Target sequence, an MmcQ/YjbR family DNA-binding protein from Paracoccaceae: MTGSHDIDWPELRRLGRSLNLPAVHEGQRADGAPCLRAHGRVWTWWDREENALGFRVPAGEQAFLIAADPLTFFARADEAVLNHVLARPDRVSTCWILANLSLGWRALAPRAFVALFPGEGPPVPQFADY

Starting sequence of the 78-residue minibinder: GFFQRRIETRARIYRELARRMIAAAAAASSSSSSPASRRPPRPMRDIILAGLRLALPLLTKSDEEILDELEREAAELL

This is the structural model for those sequences.
Amino acid sequence: MTGSHDIDWPELRRLGRSLNLPAVHEGQRADGAPCLRAHGRVWTWWDREENALGFRVPAGEQAFLIAADPLTFFARADEAVLNHVLARPDRVSTCWILANLSLGWRALAPRAFVALFPGEGPPVPQFADY
Amino acid sequence: GFFQRRIETRARIYRELARRMIAAAAAASSSSSSPASRRPPRPMRDIILAGLRLALPLLTKSDEEILDELEREAAELL
């Protein structure tokens, strides 16, 4: 590979769906930007104003990611929610995305859905953490 | 399991990011007045530790043990 591989919204959509997790549906945010929802909640999205990919994270992870990799991760200046992070399409890695989406889905999931995965414990309740 | 593999992947990524933060802080410290082995400022240390404990929920090491390990690993990057 001779250059960066951009992860645009169509690619993020494909990655999210490739996990084959239940209760995942395509949708739109209130501002019309496309998203995937997990369990009726916005899971990952396109941020039209910043031209960036949006993800849920625990609040402490937002600060860590921005401090550790500011060329990849940032937050909107006007965003009051500490449990989101934006990532630049030309810098974010597939490995991080798949891990974030899998764990974010688990965090949003009712207990019954997590029970479909053998050897997995019940989901941690997540609004305070995500 | 499925989620455990994702936890492990995130932990590897975040530990690598933490090592790079410490290496960058060490390089900046040598240019700003501190010895080259100096730890990052306290607010950055707090961010690193919070991020790692979120990524590694079963982490039992003390903050000092974690920072010592990361500093040794980061020294190899300089």

The site spans helical stretches of the target around Glu61 to Ala68 and Cys95 to Arg106, flanked by loops that include Leu21 and Glu120. The binder's first helix makes most of the starting contacts, and its second reaches the target near Gly60 and Phe64. All structures and binding effects here are computed, and only experiments could confirm them.

## Variant 1

What happens when the starting design takes F3Y, R6K, Y14A and L54V?

Result: Predicted binding is greatly reduced. The binder's Tyr14 hydrogen-bonds to the target's Glu61 and Trp96 and rests against Phe64 and Leu65, whereas alanine keeps only Phe64. Binder Tyr3 loses target Ser102, Leu103 and Phe117, and Lys6 lacks arginine's hydrogen bond to Ser102. Removing the ring at 14 looks costly, though no mutation is tested alone.

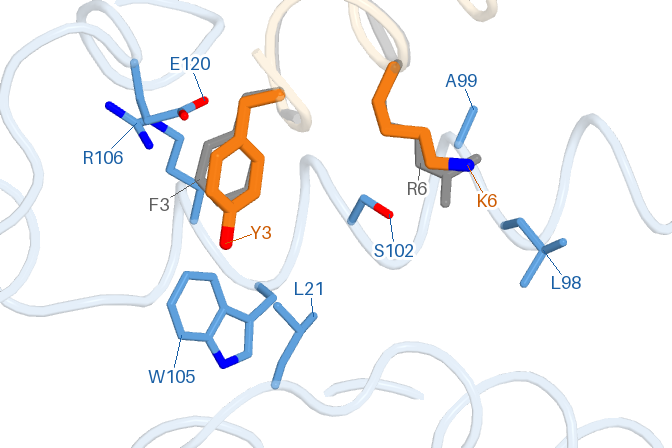
F3Y and R6K near target Ser102, Trp105 and Glu120, with old side chains gray, new ones orange and target residues blue. These views use one predicted model apiece and draw its polar contacts as dashes; a bond that most other predictions lack is treated as absent in the text.

## Variant 2

How do R6L, I47L and L58D affect the starting design?

Result: This is a poorer predicted binder. Binder Leu6 still meets the target's Ala99, Ser102 and Leu103, but its hydrocarbon side chain cannot hydrogen-bond to Ser102. Leu47 trades target Ala67 for Ala63, and Asp58 only grazes target Pro122. The binder's Phe2, Phe3 and Thr9 also lose contacts, so the cost may be spread out.

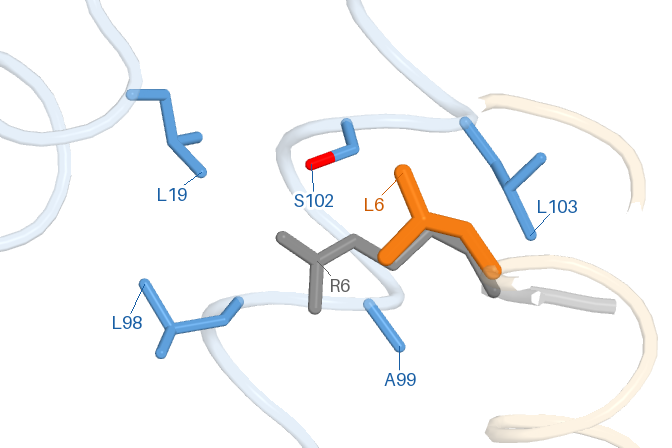
R6L beside target Ala99, Ser102 and Leu103.

## Variant 3

What follows from F2L, M21L, I47S and L56N?

Result: Predicted binding falls sharply, and the binder cannot be placed reliably. In the starting design, its Met21 and Ile47 both cover the target's Phe64 and Ala67, while Phe2 lies against target Leu21, Ser102 and Phe117. A small polar serine at 47 and the loss of the ring at 2 plausibly weaken this cover.

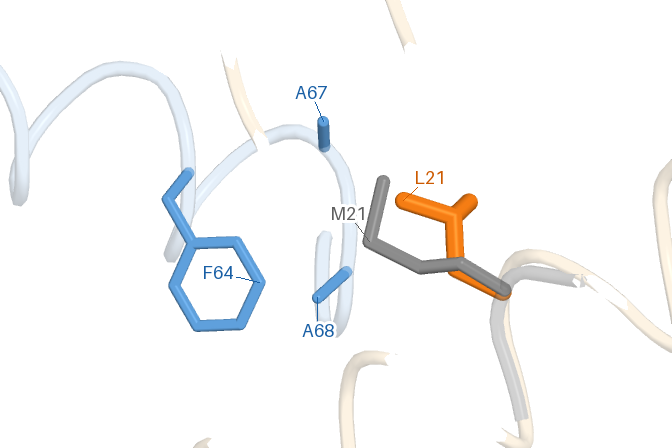
M21L beside target Phe64, Ala67 and Ala68.

## Variant 4

What do R6Y, Y14F, G51P and L54F do?

Result: The variant is a much poorer predicted binder, with no dependable binding geometry. Phenylalanine at binder position 14 lacks the hydroxyl suited to bonding with target Glu61 and Trp96. Proline at 51 could also distort the binder's second helix where it passes target Phe64.

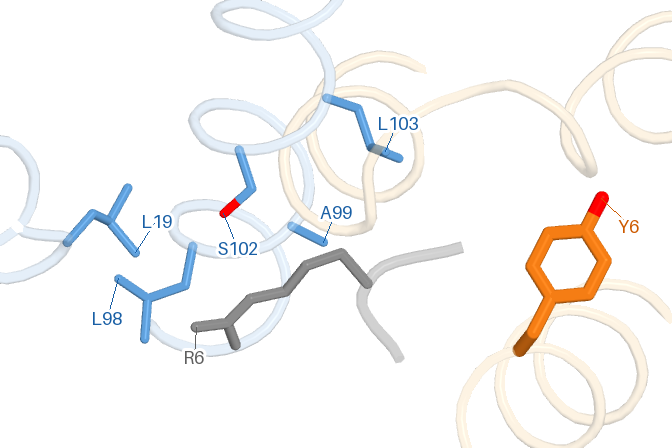
R6Y overlaid on the earlier pose, near target Ala99, Ser102 and Leu103.

## Variant 5

How does the design respond to F2Y, F3Q, R10H and Y14I?

Result: Predicted binding is strongly reduced. The salt bridge from binder Arg10 to target Glu61 becomes a hydrogen bond from histidine, which is shorter and usually uncharged. Binder Ile14 retains only target Phe64. Tyr2 moves to target Leu19, and polar Gln3 gives up phenylalanine's broad contact around target Ser102 to Arg106.

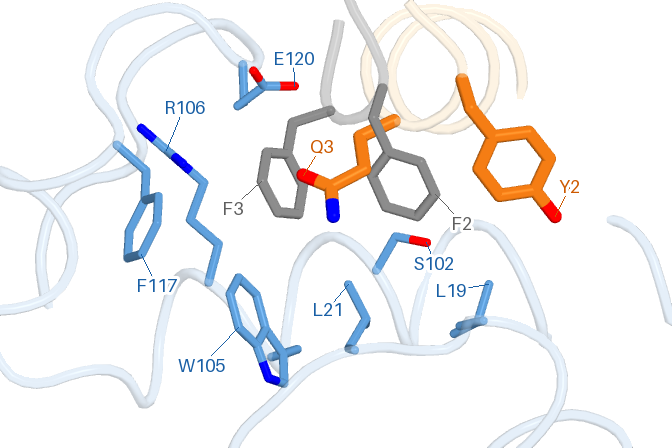
F3Q and F2Y near target Leu19, Leu21 and Glu120.

## Variant 6

What is the effect of F3M, R10K, Y14M and I48L?

Result: Predicted binding drops steeply, leaving the binder's placement uncertain. Methionines preserve hydrophobic character at binder positions 3 and 14 but lose the flat rings and the tyrosine hydroxyl. Lys10 keeps a positive charge for target Glu61 with less reach than arginine. Shape may matter here as well as chemical class.

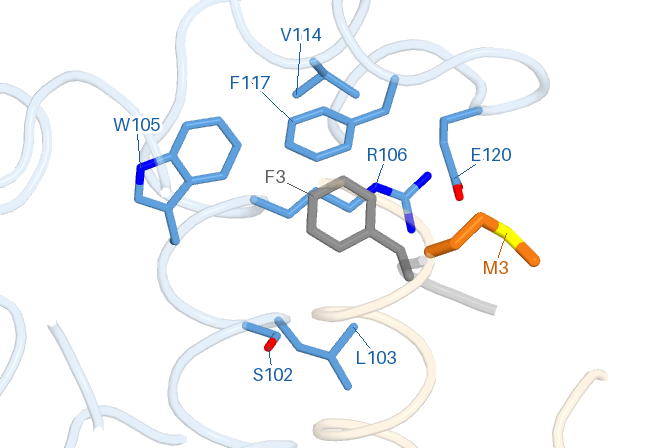
F3M overlaid on the earlier pose, near target Leu103, Trp105 and Phe117.

## Variant 7

How does the design fare with G1S, I7V and A18K?

Result: It is a far poorer predicted binder, and no convincing pose emerges. Valine shortens the binder side chain that meets target Leu103. Binder Ala18 sits against target Phe64, so a long, charged lysine there may crowd the ring.

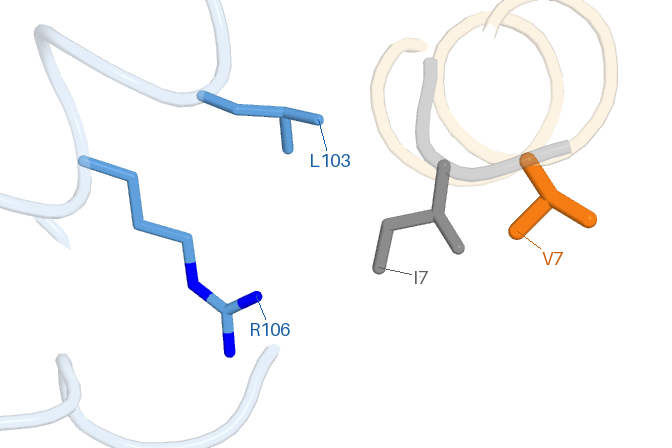
I7V overlaid on the earlier pose, near target Leu103 and Arg106.

## Variant 8

What comes of I13S, L17F, M21L and G51F?

Result: Predicted binding is greatly reduced, without a trustworthy model of the complex. Serine removes the hydrophobic bulk that binder Ile13 sets against target Cys95 and Trp96. The other mutations all surround target Phe64, where added rings at binder positions 17 and 51 may not fit.

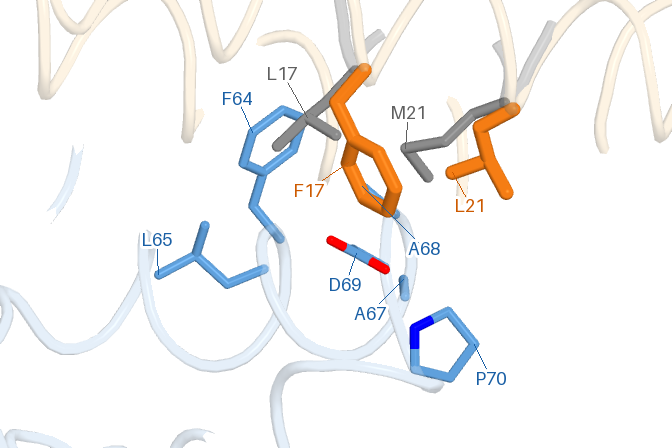
L17F and M21L overlaid on the earlier pose, near target Phe64, Ala67 and Ala68.

## Variant 9

What happens with G1S, R6L and A18R together?

Result: A large reduction in predicted binding follows, and the pose is unresolved. Leucine gives up binder Arg6's hydrogen bond to target Ser102. As in variant 7, a long cation replaces binder Ala18 beside target Phe64, a plausible shared cause, although both variants also carry G1S.

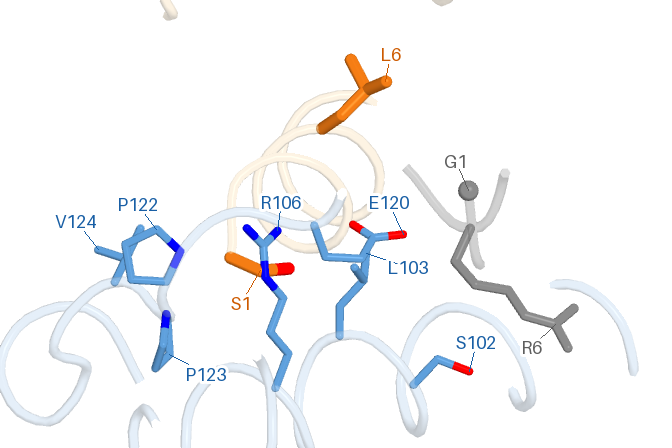
R6L and G1S overlaid on the earlier pose, near target Ser102, Leu103 and Glu120.

## Variant 10

What do G1S, T9E and L58D do to the design?

Result: Predicted binding is improved, and all three mutations are carried forward in the best design so far. Binder Gly1 only brushes target Glu120, but Ser1 hydrogen-bonds to it, while binder Phe2 loses its backbone bond to that residue. Glu9 leaves target Ala99 and skims Cys95, and Asp58 has no lasting contact. These exchanges do not clearly explain the gain, but G1S is evidently tolerated in this combination.

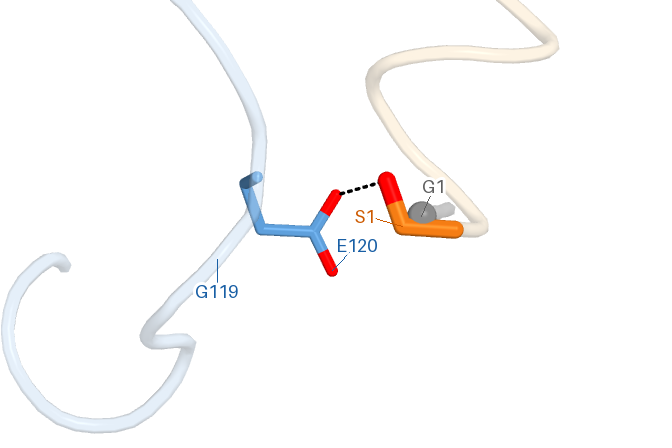
G1S beside target Gly119 and Glu120.

## Variant 11

How do R6H, I48T and L54K affect variant 10?

Result: Predicted binding is reduced. Binder His6 keeps the hydrogen bond to target Ser102 but no longer reaches Leu98. Charged Lys54 meets target Gly60 in place of Pro58 and Pro125, whose nonpolar rings probably suit leucine better. The unchanged binder Leu17 also loses target Phe64 and Ala68.

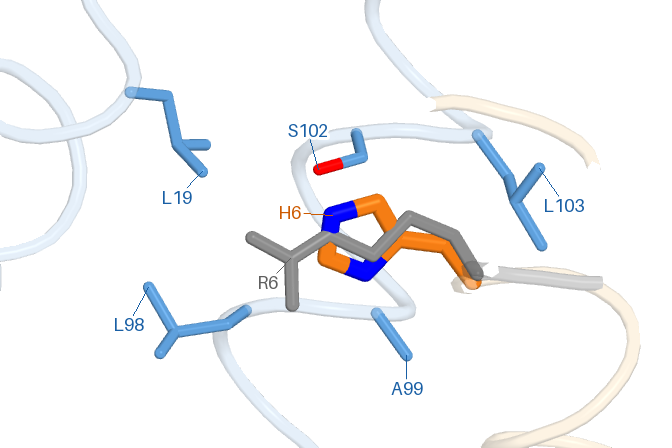
R6H beside target Leu98, Ala99 and Ser102.

## Variant 12

What follows from F3H, A18W and G51K?

Result: The design becomes a much poorer predicted binder with no well-defined placement. Histidine is smaller and more polar than the binder's Phe3, which lies against target Ser102 and Trp105. Trp18 and Lys51 replace tiny binder residues facing target Phe64, again suggesting limited room there.

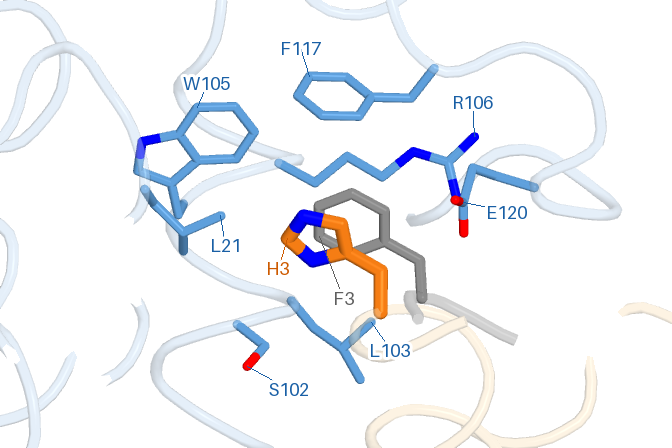
F3H overlaid on the earlier pose, near target Ser102, Trp105 and Arg106.

## Variant 13

What is the effect of I13V, Y14L and I47L?

Result: Predicted binding is sharply reduced. Binder Val13 still contacts target Cys95 and Trp96, and Leu47 keeps target Phe64 while adding Ala63. Binder Leu14, however, loses the hydrogen bonds to target Glu61 and Trp96 and the packing against Leu65 and Trp96. Tyrosine's removal is the likeliest cause, though binder Ser1 and Leu17 also lose interactions.

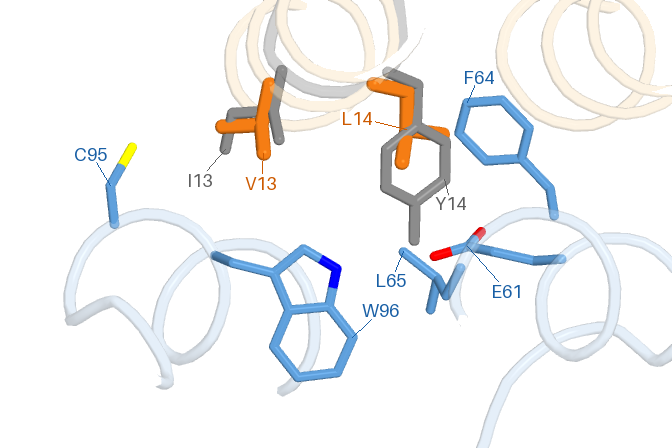
Y14L and I13V near target Glu61, Phe64, Cys95 and Trp96.

## Variant 14

How does the design respond to F3G, I7M and G51L?

Result: Predicted binding suffers heavily, and the model settles on no reliable pose. Glycine strips binder position 3 of the ring that meets target Trp105 and may loosen the first helix. Met7 reshapes the contact with target Leu103, and Leu51 adds bulk close to target Gly60, Glu61 and Phe64.

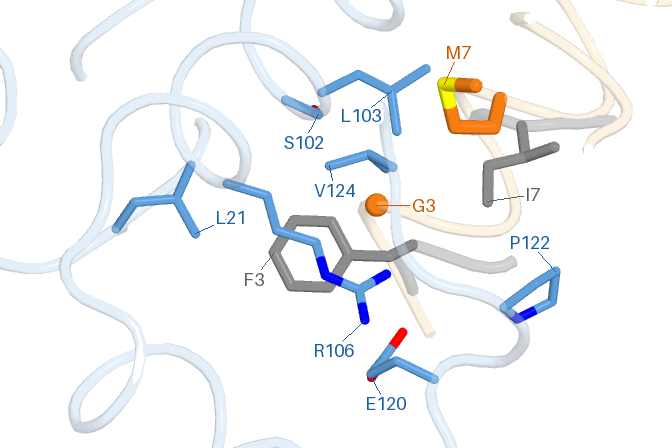
F3G and I7M overlaid on the earlier pose, near target Ser102, Leu103 and Arg106.

## Variant 15

What comes of L17R, I48L and L54H?

Result: This is a far poorer predicted binder, whose position on the target is uncertain. Arginine brings charge to where binder Leu17 covers target Phe64 and Ala68. Histidine brings polarity to where binder Leu54 meets target Pro58 and Pro125. Both may mismatch these nonpolar surfaces.

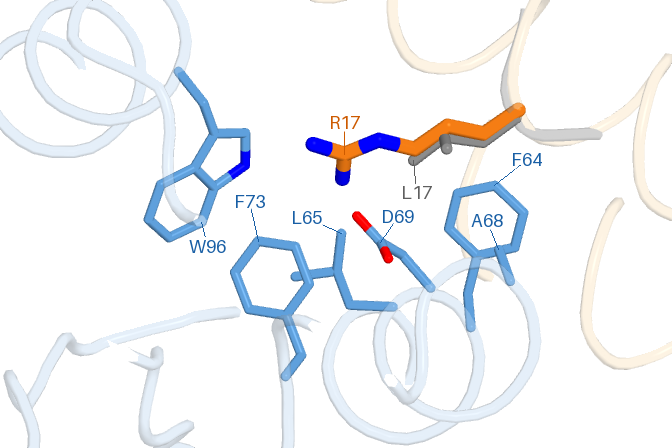
L17R overlaid on the earlier pose, near target Phe64, Ala68 and Asp69.

## Variant 16

What happens with R6L, A50V, L52M and L56M?

Result: The variant is a better predicted binder and becomes the best design so far, keeping all four mutations. Binder Val50 fits against target Gly60, which alanine hardly reached, and Met52 newly contacts target Phe64. Leu6 rests on target Leu98 and Ala99 without the Ser102 hydrogen bond, while Met56 makes no steady contact.

The binder also shifts: its Phe3 leaves target Trp105 and gains Leu21, Gly121 and Pro122, and Ser1 loses its bond to target Glu120. Added nonpolar packing may outweigh the lost bonds. R6L also appears in variants 2 and 9, so its value may depend on its companions.

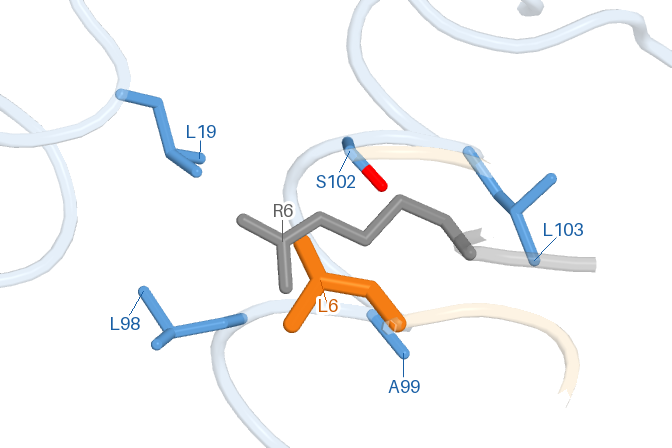
R6L beside target Leu98, Ala99 and Ser102.

## Variant 17

How do I48M, V50L and L54Y affect variant 16?

Result: Predicted binding is reduced. Binder Leu50 keeps target Gly60, and Met48 stays at the fringe of target Phe64. Tyr54 adds target Gly60 and Phe127 to leucine's Pro58 and Glu61, while binder Pro57 loses target Pro125. The contacts do not readily explain the decline, a reminder that touching more need not mean fitting better.

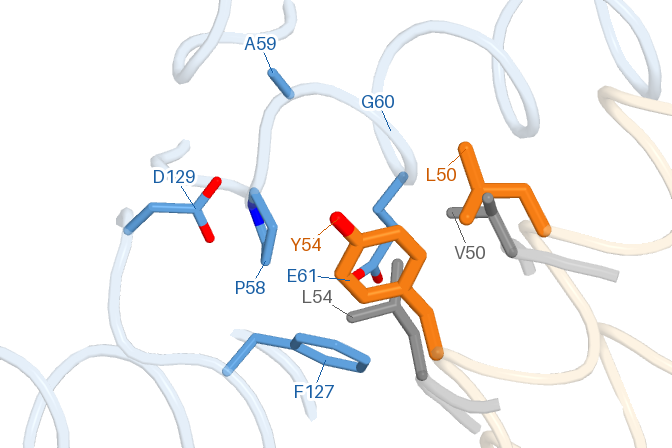
L54Y and V50L near target Pro58, Gly60, Glu61 and Phe127.

## Variant 18

What do I7V, Y14N, L17Y and R53L do?

Result: Predicted binding is greatly reduced, with no credible pose. Asparagine can form hydrogen bonds, but at binder position 14 it is probably too short to replace tyrosine between target Glu61 and Trp96. Val7 offers less surface to target Leu103 and Pro122, and Tyr17 may crowd target Phe64 and Ala68.

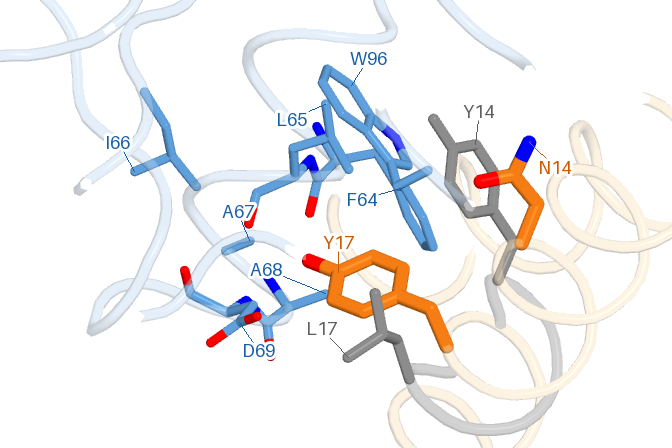
Y14N and L17Y overlaid on the earlier pose, near target Phe64, Ala68 and Trp96.

## Variant 19

How does the design fare with L17N, A18Y, L54F and P57D?

Result: It is a much poorer predicted binder that cannot be positioned with confidence. Polar Asn17 and charged Asp57 replace nonpolar binder residues lying against target Phe64 and Ala68, and Pro125 and Phe127, respectively. Rings at binder positions 18 and 54 may add crowding.

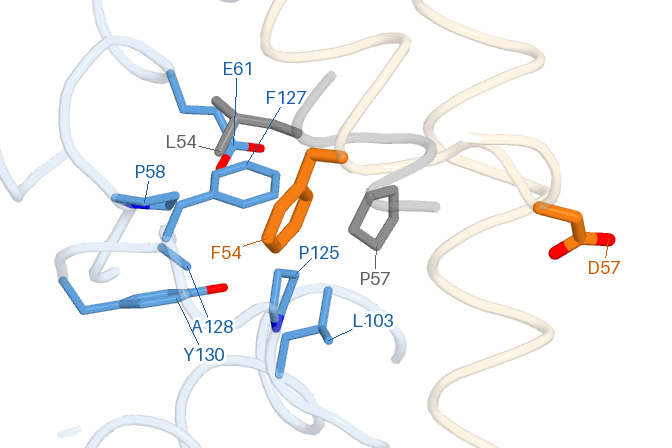
L54F and P57D overlaid on the earlier pose, near target Pro58, Pro125 and Phe127.

## The best design

Variant 16 is the best overall, carrying G1S, R6L, T9E, A50V, L52M, L56M and L58D. Its predicted binding is greatly improved over the start, and its interface is modelled with confidence.

Final sequence: SFFQRLIEERARIYRELARRMIAAAAAASSSSSSPASRRPPRPMRDIILVGMRLAMPDLTKSDEEILDELEREAAELL

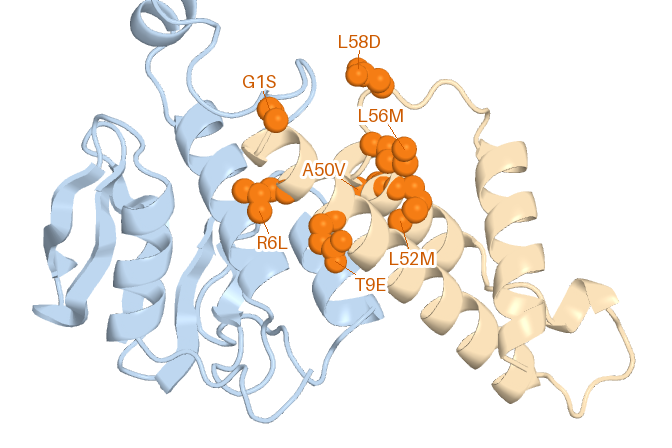
The final complex, with the target pale blue, the binder pale orange and side chains that differ from the start as orange spheres.

## What this target wants

Because mutations always come in groups, preferences at single positions are inferences. The predictions favor a polar center: binder Tyr14, hydrogen-bonded to target Glu61 and Trp96 with its ring against Phe64 and Leu65, and binder Arg10, forming a salt bridge with Glu61. Every variant replacing either is a much poorer predicted binder, as is every variant replacing binder Phe3.

Around that center, they favor fitted nonpolar side chains. Binder Leu17, Met21, Ile47 and Met52 cover target Phe64, while Val50 and Leu54 meet the target's Pro58 to Glu61 stretch. Binder Phe3, Leu6 and Ile7 line the target's Leu98 to Leu103 stretch, and Pro57 rests against target Pro125 and Phe127.

The predictions argue against enlarging binder Ala18 or Gly51, putting polar or aromatic residues at 17 or 54, and exchanging Tyr14 for a residue that offers only its hydrophobicity or only its polarity.